Client: The target is a DUF2384 domain-containing protein from Acinetobacter.

Target sequence: MSPLSQSINQSRVLAKASWKAAEHLGLKPEQFLKILHLECVDMNLSEATLILDPNSKQGEIALIIIRIYKAIYNLNGGDIEWMHHFLNSPNLLTSGIPIEQLESMSGLLSVLKTVESLNSHQNSRITIF

Starting minibinder: MTEEEFKEIAKEKMKEFKKLAKKEMKENGLSKNEAISKVIDEFDDDDLLEMFFYNGPPALKQVEKDV

Co-folded model of the target and the binder:
């Protein structure tokens, strides 16, 4: 095995951070694991046991979830009820219901593009995490 | 909130994280990696998330370098 490009600690932090971001977005644990494509991999997966390599496919999805959260936070100042309403409401810009769209990479990227585009207009800069 | 405000919040959380890790090394004799691991377990998960606002994974690399 080659030397790790990052420590196991980075993988643990990503898991904890993305789980909290998912919680704020109103995702239930099973929805979050489904979005990561982990719902059937390990029956013992939980907030306490999850690790996510930032360079893995699951880690990349987790980073996108954090980016979506940050972008929505920027739009509403951290209003959790607004985040839930936004994700659960049909949205013409994403062509669907955002919370359902997160389950596929194409839907995940569509939601990300939409919320970051709205931030760009608000801040006059493109800010990528 | 502005990008600069997000970065300042993240820097404050990074500073707090580093302080706790250094305390563990000094008071409990933990190695750097052990101290960081223990602080990850004890740190508020919202604070961990806020550290990600400052460049994501590189933020923890910077903390590990500074500890």
């Amino acid at each position: 095995m080659s030397p790790l490009s990052q420590s196991i600690n980075q993988s643990r932090v990503l898991a904890k951070a993305s789980w909290k971001a998912a919680e704020h977005l109103g995702l239930k644990p099973e929805q979050f694991l489904k979005i990561l494509h982990l719902e059937c991999v390990d029956m013992n997966l939980s907030e306490a046991t999850l690790i996510l390599d930032p360079n893995s496919k699951q880690g990349e999805i987790a980073l996108i979830i954090i980016r979506i959260y940050k972008a929505i936070y920027n739009l509403n100042g951290g209003d959790i009820e607004w985040m839930h309403h936004f994700l659960n409401s049909p949205n013409l810009l994403t062509s669907g219901i955002p919370i359902e769209q997160l389950e596929s990479m194409s839907g995940l990227l569509s939601v990300l593009k939409t919320v970051e585009s709205l931030n760009s207009h608000q801040n006059s800069r493109i800010t990528i995490f | 909130m502005t990008e600069e405000e997000f970065k300042e919040i993240a820097k404050e959380k990074m500073k707090e994280f580093k302080k706790l890790a250094k305390k563990e090394m000094k008071e409990n004799g933990l190695s750097k990696n052990e101290a960081i691991s223990k602080v990850i377990d004890e740190f508020d998960d919202d604070d961990l998330l806020e550290m990600f606002f400052y460049n994501g994974p590189p933020a923890l690399k910077q903390v590990e370098k500074d500890v």

Consultant: Every structure and outcome here is a model's prediction, and none has been checked by experiment.

Client: What does D46E/L49Y do in the first round?

Consultant: The modelled interaction gets much weaker. Binder Leu49 lies against the target's Ala17, Lys20, Ala21, Ile66 and Tyr69, and tyrosine loses Ile66. Glu46 keeps aspartate's contacts with target Lys20 and His24, so the bulky, polar ring is the likelier problem.

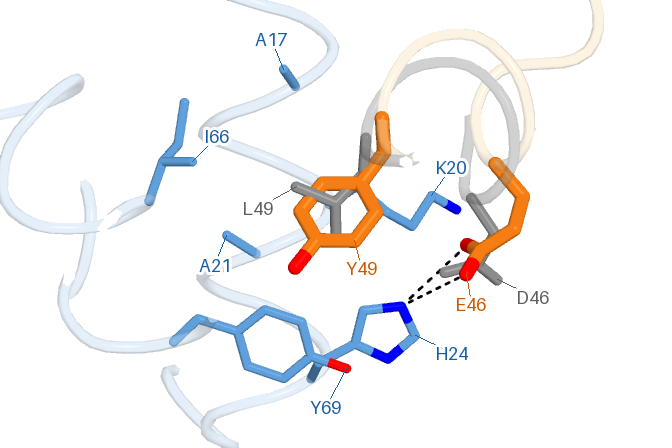
D46E/L49Y near target Ala17, His24 and Ile66, with old side chains gray, new ones orange and target residues blue. Dashes in these pictures mark polar contacts in a single prediction; the text goes by what most predictions agree on, which may be fewer bonds.

Client: How about M25R/F52L?

Consultant: That is predicted to be advantageous and becomes the baseline. On the binder's third helix, Leu52 keeps phenylalanine's contacts with target Val13, Leu14, Ala17 and Ile66 but gives up Leu63. Position 25 has no lasting target contact either way. Leucine may fit this hydrophobic patch more easily, though the contacts don't explain the gain.

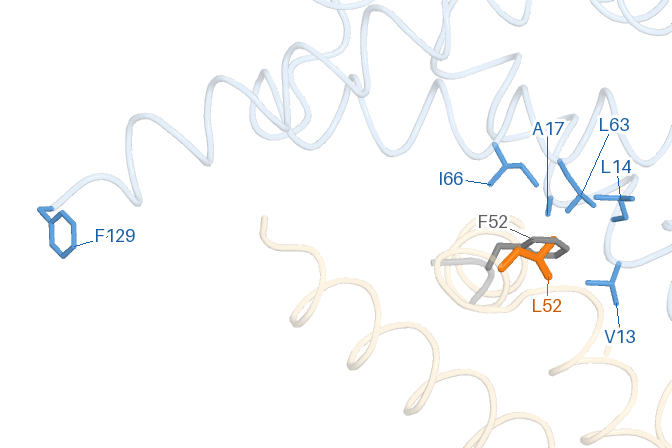
F52L beside target Val13, Leu14, Ala17, Leu63 and Ile66.

Client: And N33S/F53N on that baseline?

Consultant: It is less likely to bind, by the model. Ser33 adds a hydrogen bond to target Asn9 but leaves Ser5. In the binder's loop, Asn53 holds on to target Lys70 but loses Tyr69, which probably prefers a hydrophobic ring beside it.

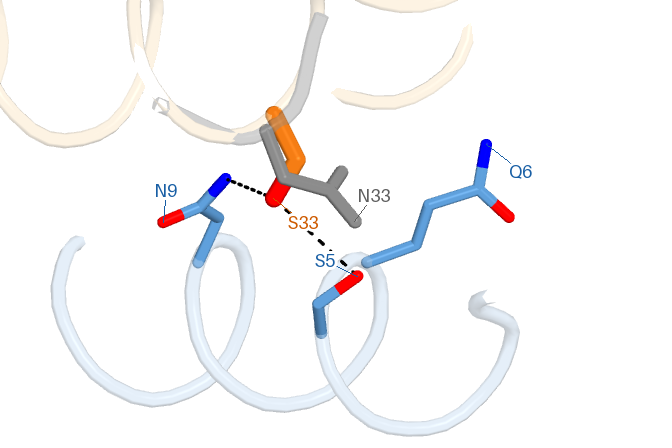
N33S with target Ser5, Gln6 and Asn9.

Client: What happens with I40F/P57F?

Consultant: The pair is predicted to be severely damaging, and the binder can no longer be placed reliably. In the baseline, binder Ile40 rests on target Asn9, Arg12, Val13 and Lys16, and binder Pro57 on target Pro54 and Leu63. Either ring might crowd its site.

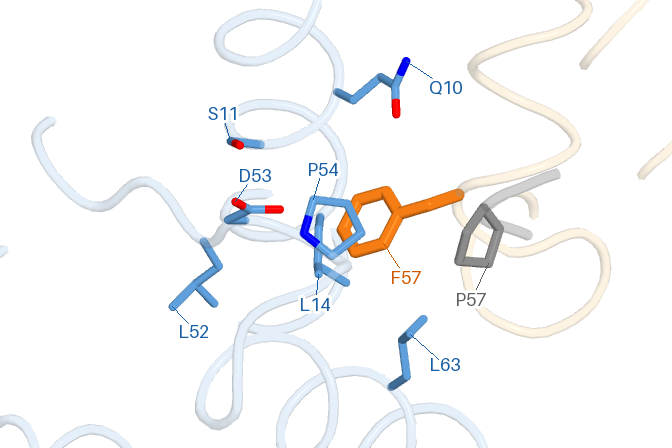
P57F laid onto the baseline pose, near target Leu14, Pro54 and Leu63.

Client: What about L60A/E64D?

Consultant: By the model, binding is far less likely, and the pose is uncertain. On the binder's fourth helix, Leu60 covers target Gln10 and Val13, while Glu64 hydrogen-bonds to Gln10. The shorter replacements may not reach them.

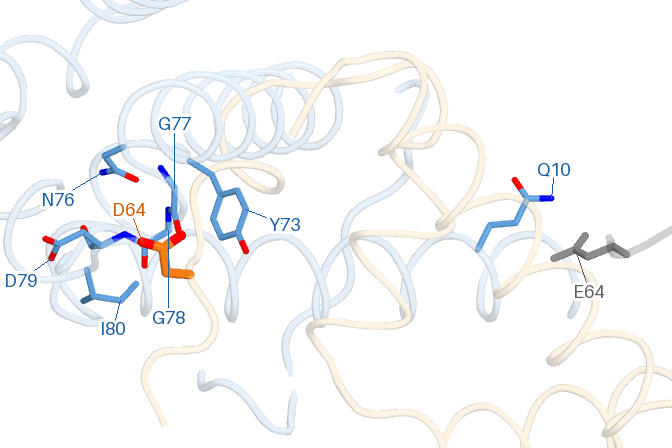
E64D laid onto the baseline pose, with target residues including Gln10 and Tyr73.

Client: How does L49F/F53Q fare?

Consultant: It greatly weakens the modelled interaction. Phe49 picks up target His24 but, like tyrosine, loses Ile66. Gln53 only grazes target Tyr69 and Lys70, and the backbone hydrogen bond to Lys70 goes. Both mutations plausibly disturb the same hydrophobic surface.

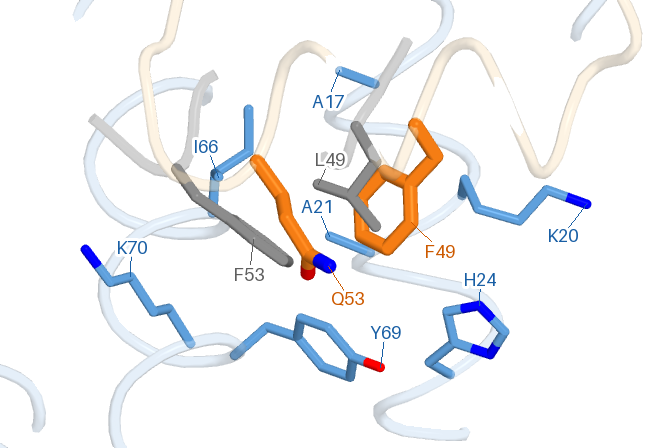
L49F/F53Q near target His24, Ile66, Tyr69 and Lys70.

Client: And E3Y/E64L?

Consultant: The modelled interaction gets weaker. Binder Glu3 forms a salt bridge with target Lys70, which uncharged tyrosine cannot replace. Leucine cannot make Glu64's hydrogen bond to target Gln10 and hardly reaches that residue.

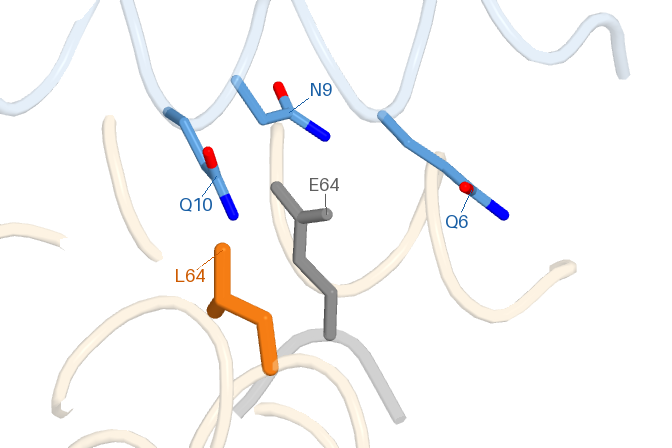
E64L beside target Gln6, Asn9 and Gln10.

Client: What comes of D41A/L48F?

Consultant: Predicted binding suffers heavily, with no trustworthy pose. Alanine removes the charge that pairs binder Asp41 with target Arg12. Phenylalanine may also be too large where binder Leu48 meets target Val13 and Lys16.

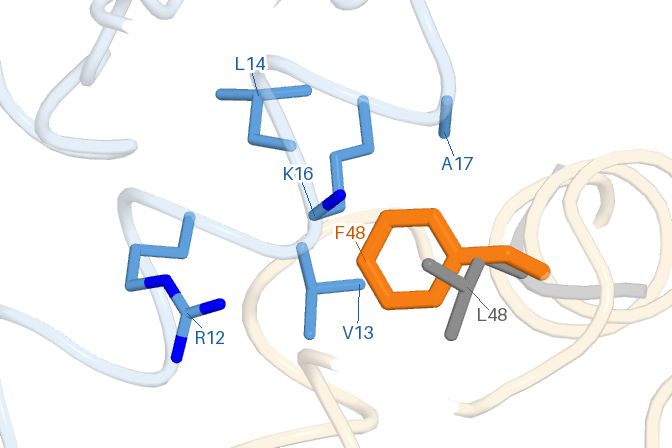
L48F laid onto the baseline pose, near target Arg12, Val13 and Lys16.

Client: What does the model make of F6Y/D41Y?

Consultant: It predicts serious damage. Binder Phe6 sits against target Lys70 and Asn74, whereas Tyr6 just brushes Asn74. Tyr41 gives up the salt bridge to target Arg12, and binder Glu3 loses its own to Lys70. Those charge pairs probably matter.

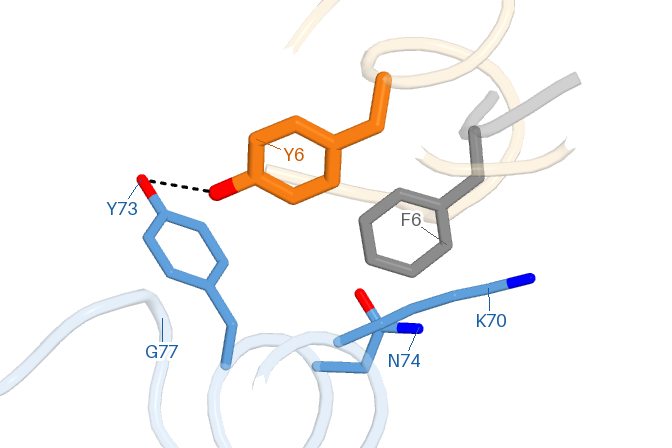
F6Y near target Lys70, Tyr73 and Asn74.

Client: And M1H/L49A/E64D?

Consultant: That design is much less likely to bind, by the model. Ala49 retains only target Ala17, presumably leaving a gap where leucine sat. His1 loses the backbone hydrogen bond to target Asn74, and Asp64 falls short of target Gln10.

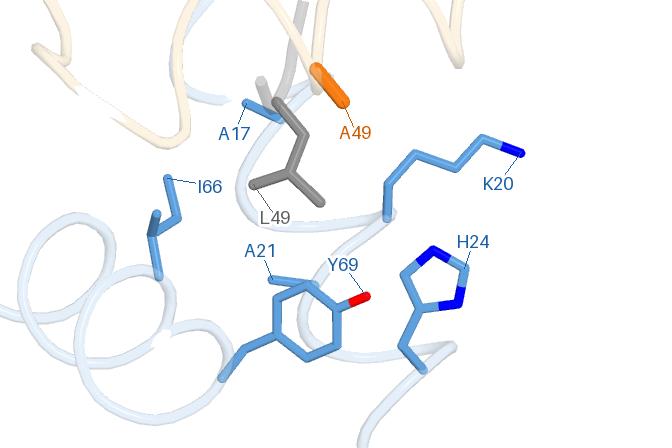
L49A with target Ala17, Ala21, Ile66 and Tyr69.

Client: How does T2Y/N33S/F53V compare?

Consultant: It is predicted to be damaging. Tyr2 gains target Asn74 and Gly77, and Ser33 again hydrogen-bonds to target Asn9. But Val53 loses target Tyr69 and the backbone bond to Lys70, and binder Glu3's salt bridge disappears. A small hydrophobic side chain seems a poor substitute for Phe53.

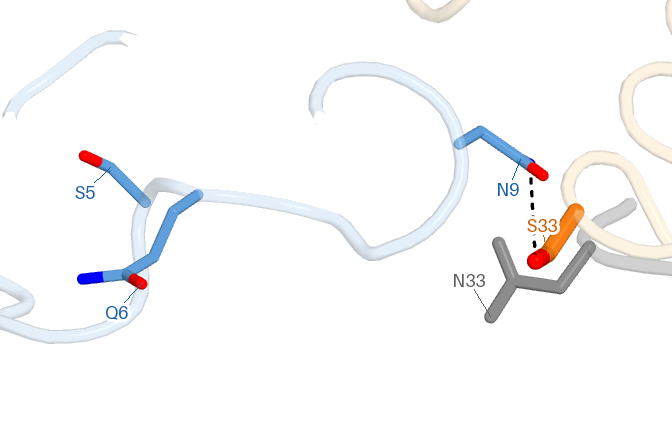
N33S near target Ser5, Gln6 and Asn9.

Client: What about N33M/L49Q/P57D?

Consultant: The modelled interaction weakens sharply. Met33 trades the backbone bond to target Asn9 for a contact with Gln6. Gln49 loses target Lys20 and Ile66, and Asp57 leaves target Pro54 and Leu63. Polar groups probably suit neither of those largely hydrophobic sites.

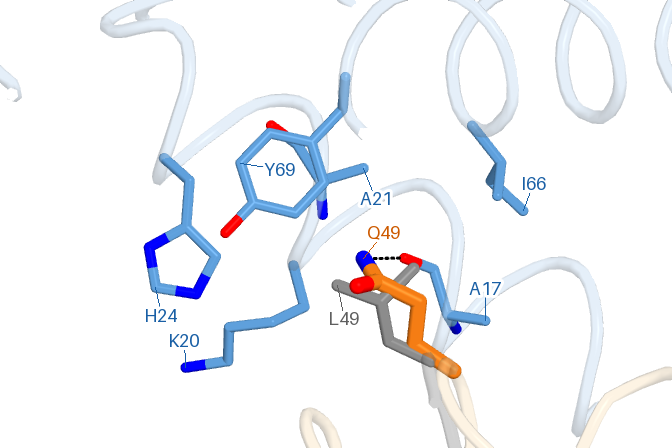
L49Q with target Ala17, Lys20, Ile66 and Tyr69.

Client: And D45G/L52F/P57V?

Consultant: Binding is less likely, by the model. Phe52 regains target Leu63, and Val57 keeps proline's partners. Gly45 removes a negative charge near target Glu47 but nearly loses contact with Lys20. Glycine may also loosen the binder's helix, so the blame cannot be pinned on Phe52.

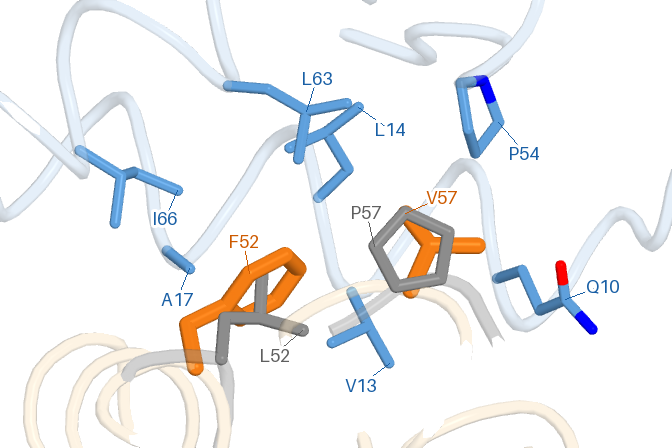
L52F/P57V near target Leu14, Pro54, Leu63 and Ile66.

Client: What does P57I/V63M do?

Consultant: The modelled interaction gets stronger, and this becomes the baseline. Binder Val63 has no lasting target contact, but the longer Met63 reaches target Asn9, Gln10 and Val13. Ile57 keeps target Leu63, while binder Leu60 takes over Pro54. Methionine's added coverage is a plausible cause, although it is not tried alone.

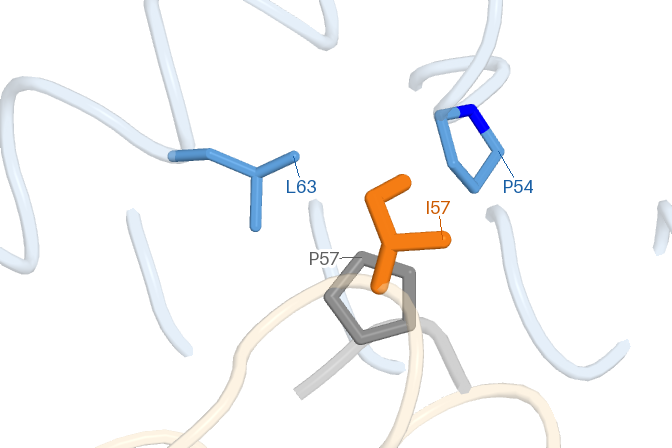
P57I beside target Pro54 and Leu63.

Client: How about E3D/N33I?

Consultant: It is predicted to be tolerated, with no real change, so the baseline stays. Ile33 keeps the hydrogen bond to target Asn9, which uses the backbone. The shorter Asp3 loses the salt bridge to target Lys70, suggesting that this pairing is dispensable here.

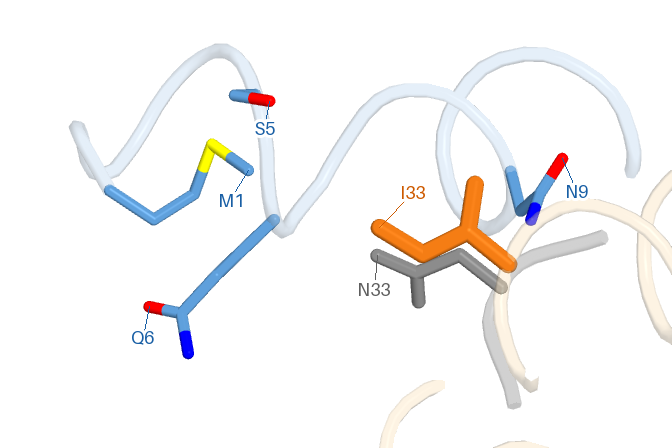
N33I with target Ser5, Gln6 and Asn9.

Client: And K13W/S37Q/G56P?

Consultant: The model finds this more likely to bind, and it is carried forward. Pro56 settles against target Leu63, which glycine only skims, and may also stiffen the fourth helix. Gln37 loses serine's hydrogen bond to target Arg12, and binder position 13 stays off the interface. Elsewhere, binder Phe53 gains target Ile66, and binder Glu64 hydrogen-bonds to target Asn9. No single mutation can be credited.

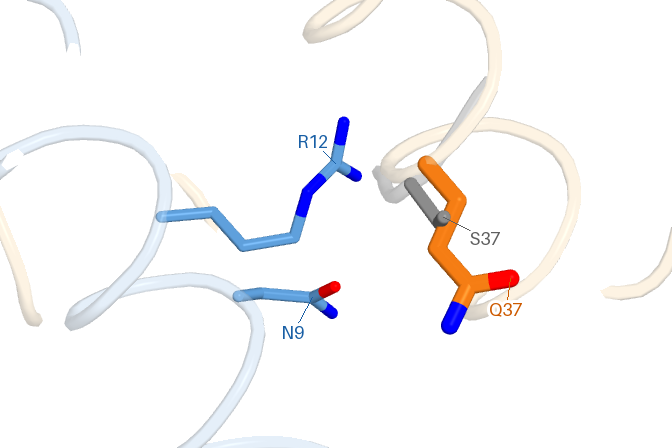
S37Q beside target Asn9 and Arg12.

Client: What happens with I57W/L60H/E64H?

Consultant: The modelled interaction becomes far weaker, and the pose shifts. Trp57 moves from target Leu63 to Gln10 and Pro54. His60 loses leucine's hold on target Gln10, Val13 and Pro54, and His64 loses the hydrogen bonds to Asn9 and Gln10. These rings probably fit the surface poorly.

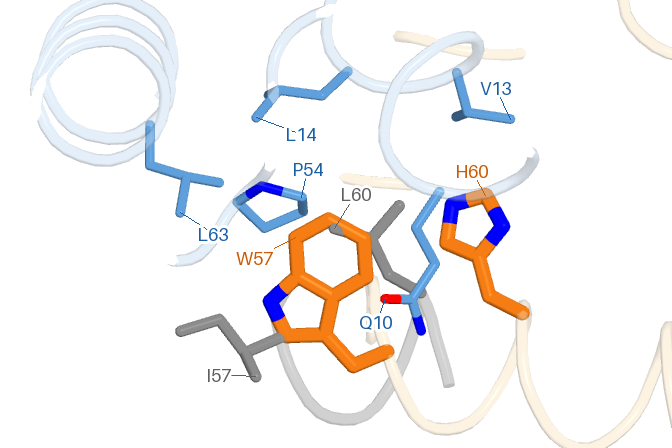
I57W/L60H near target Gln10, Val13, Pro54 and Leu63.

Client: And F6I/P56L?

Consultant: That is predicted to be highly damaging. Ile6 loses target Lys70 and Asn74, and Leu56 loses target Leu63. Both are still hydrophobic, so the shapes of phenylalanine and proline may be what counts.

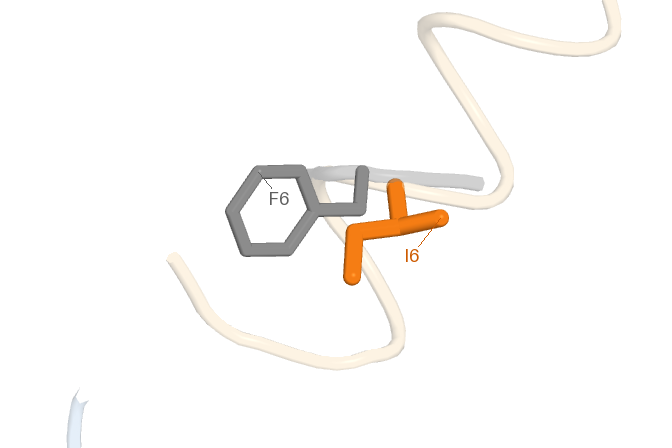
F6I with the old binder laid onto the new pose and no target residue close enough to draw.

Client: What about Q37H/M63F?

Consultant: Binding becomes much less likely, by the model. His37 gains a hydrogen bond to target Asn9, but binder Asn33 and Glu64 lose theirs. Phe63 keeps none of methionine's contacts with target Asn9, Gln10 and Val13, perhaps because a rigid ring cannot adapt as a flexible chain does.

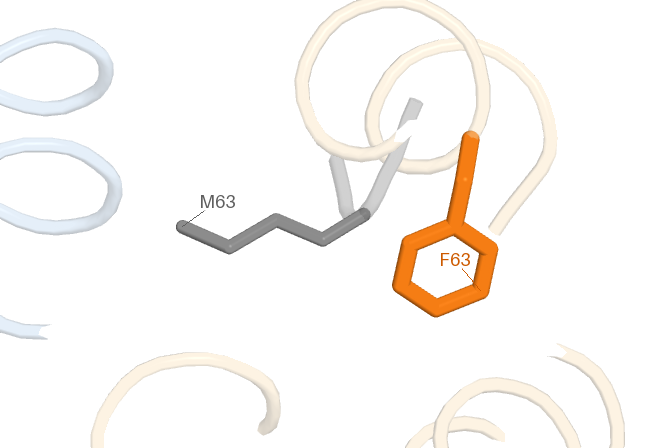
M63F with the old binder laid onto the new pose and no target residue close enough to draw.

Client: Which design is best overall?

Consultant: The one carrying M25R/F52L, P57I/V63M and K13W/S37Q/G56P. Its modelled interaction is much stronger than the starting design's, and its interface is confidently predicted.

Final sequence: MTEEEFKEIAKEWMKEFKKLAKKERKENGLSKNEAIQKVIDEFDDDDLLEMLFYNPIPALKQMEKDV

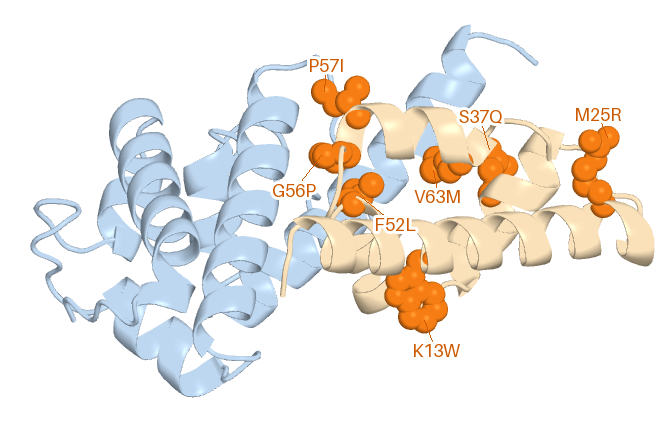
The final complex, with the target pale blue, the binder pale orange and side chains that differ from the start as orange spheres.

Client: So what does this target want from a binder?

Consultant: With the caution that mutations always come in groups, the predictions favor a closely fitted hydrophobic center. Binder Leu49 spans target Ala17, Ala21, Ile66 and Tyr69, and every design replacing it does much worse. Binder Phe53 and Phe6 supply rings around target Lys70. Aliphatic side chains suit the rest: binder Ile40, Leu48, Leu52, Leu60 and Met63 along the target helix from Asn9 to Lys16, and binder Pro56 and Ile57 against target Leu63.

Around that center, the predictions favor acidic binder residues: Asp41 for target Arg12, Asp45 for Lys16, Asp46 for His24, and Glu64 for Asn9 and Gln10. Binder positions 3 and 33 allow some variation. Avoid aromatic rings at binder positions 40, 48, 49, 57, 60 and 63, polar replacements at 49, 53 and 57, and shortening Leu49, Leu60 or Glu64.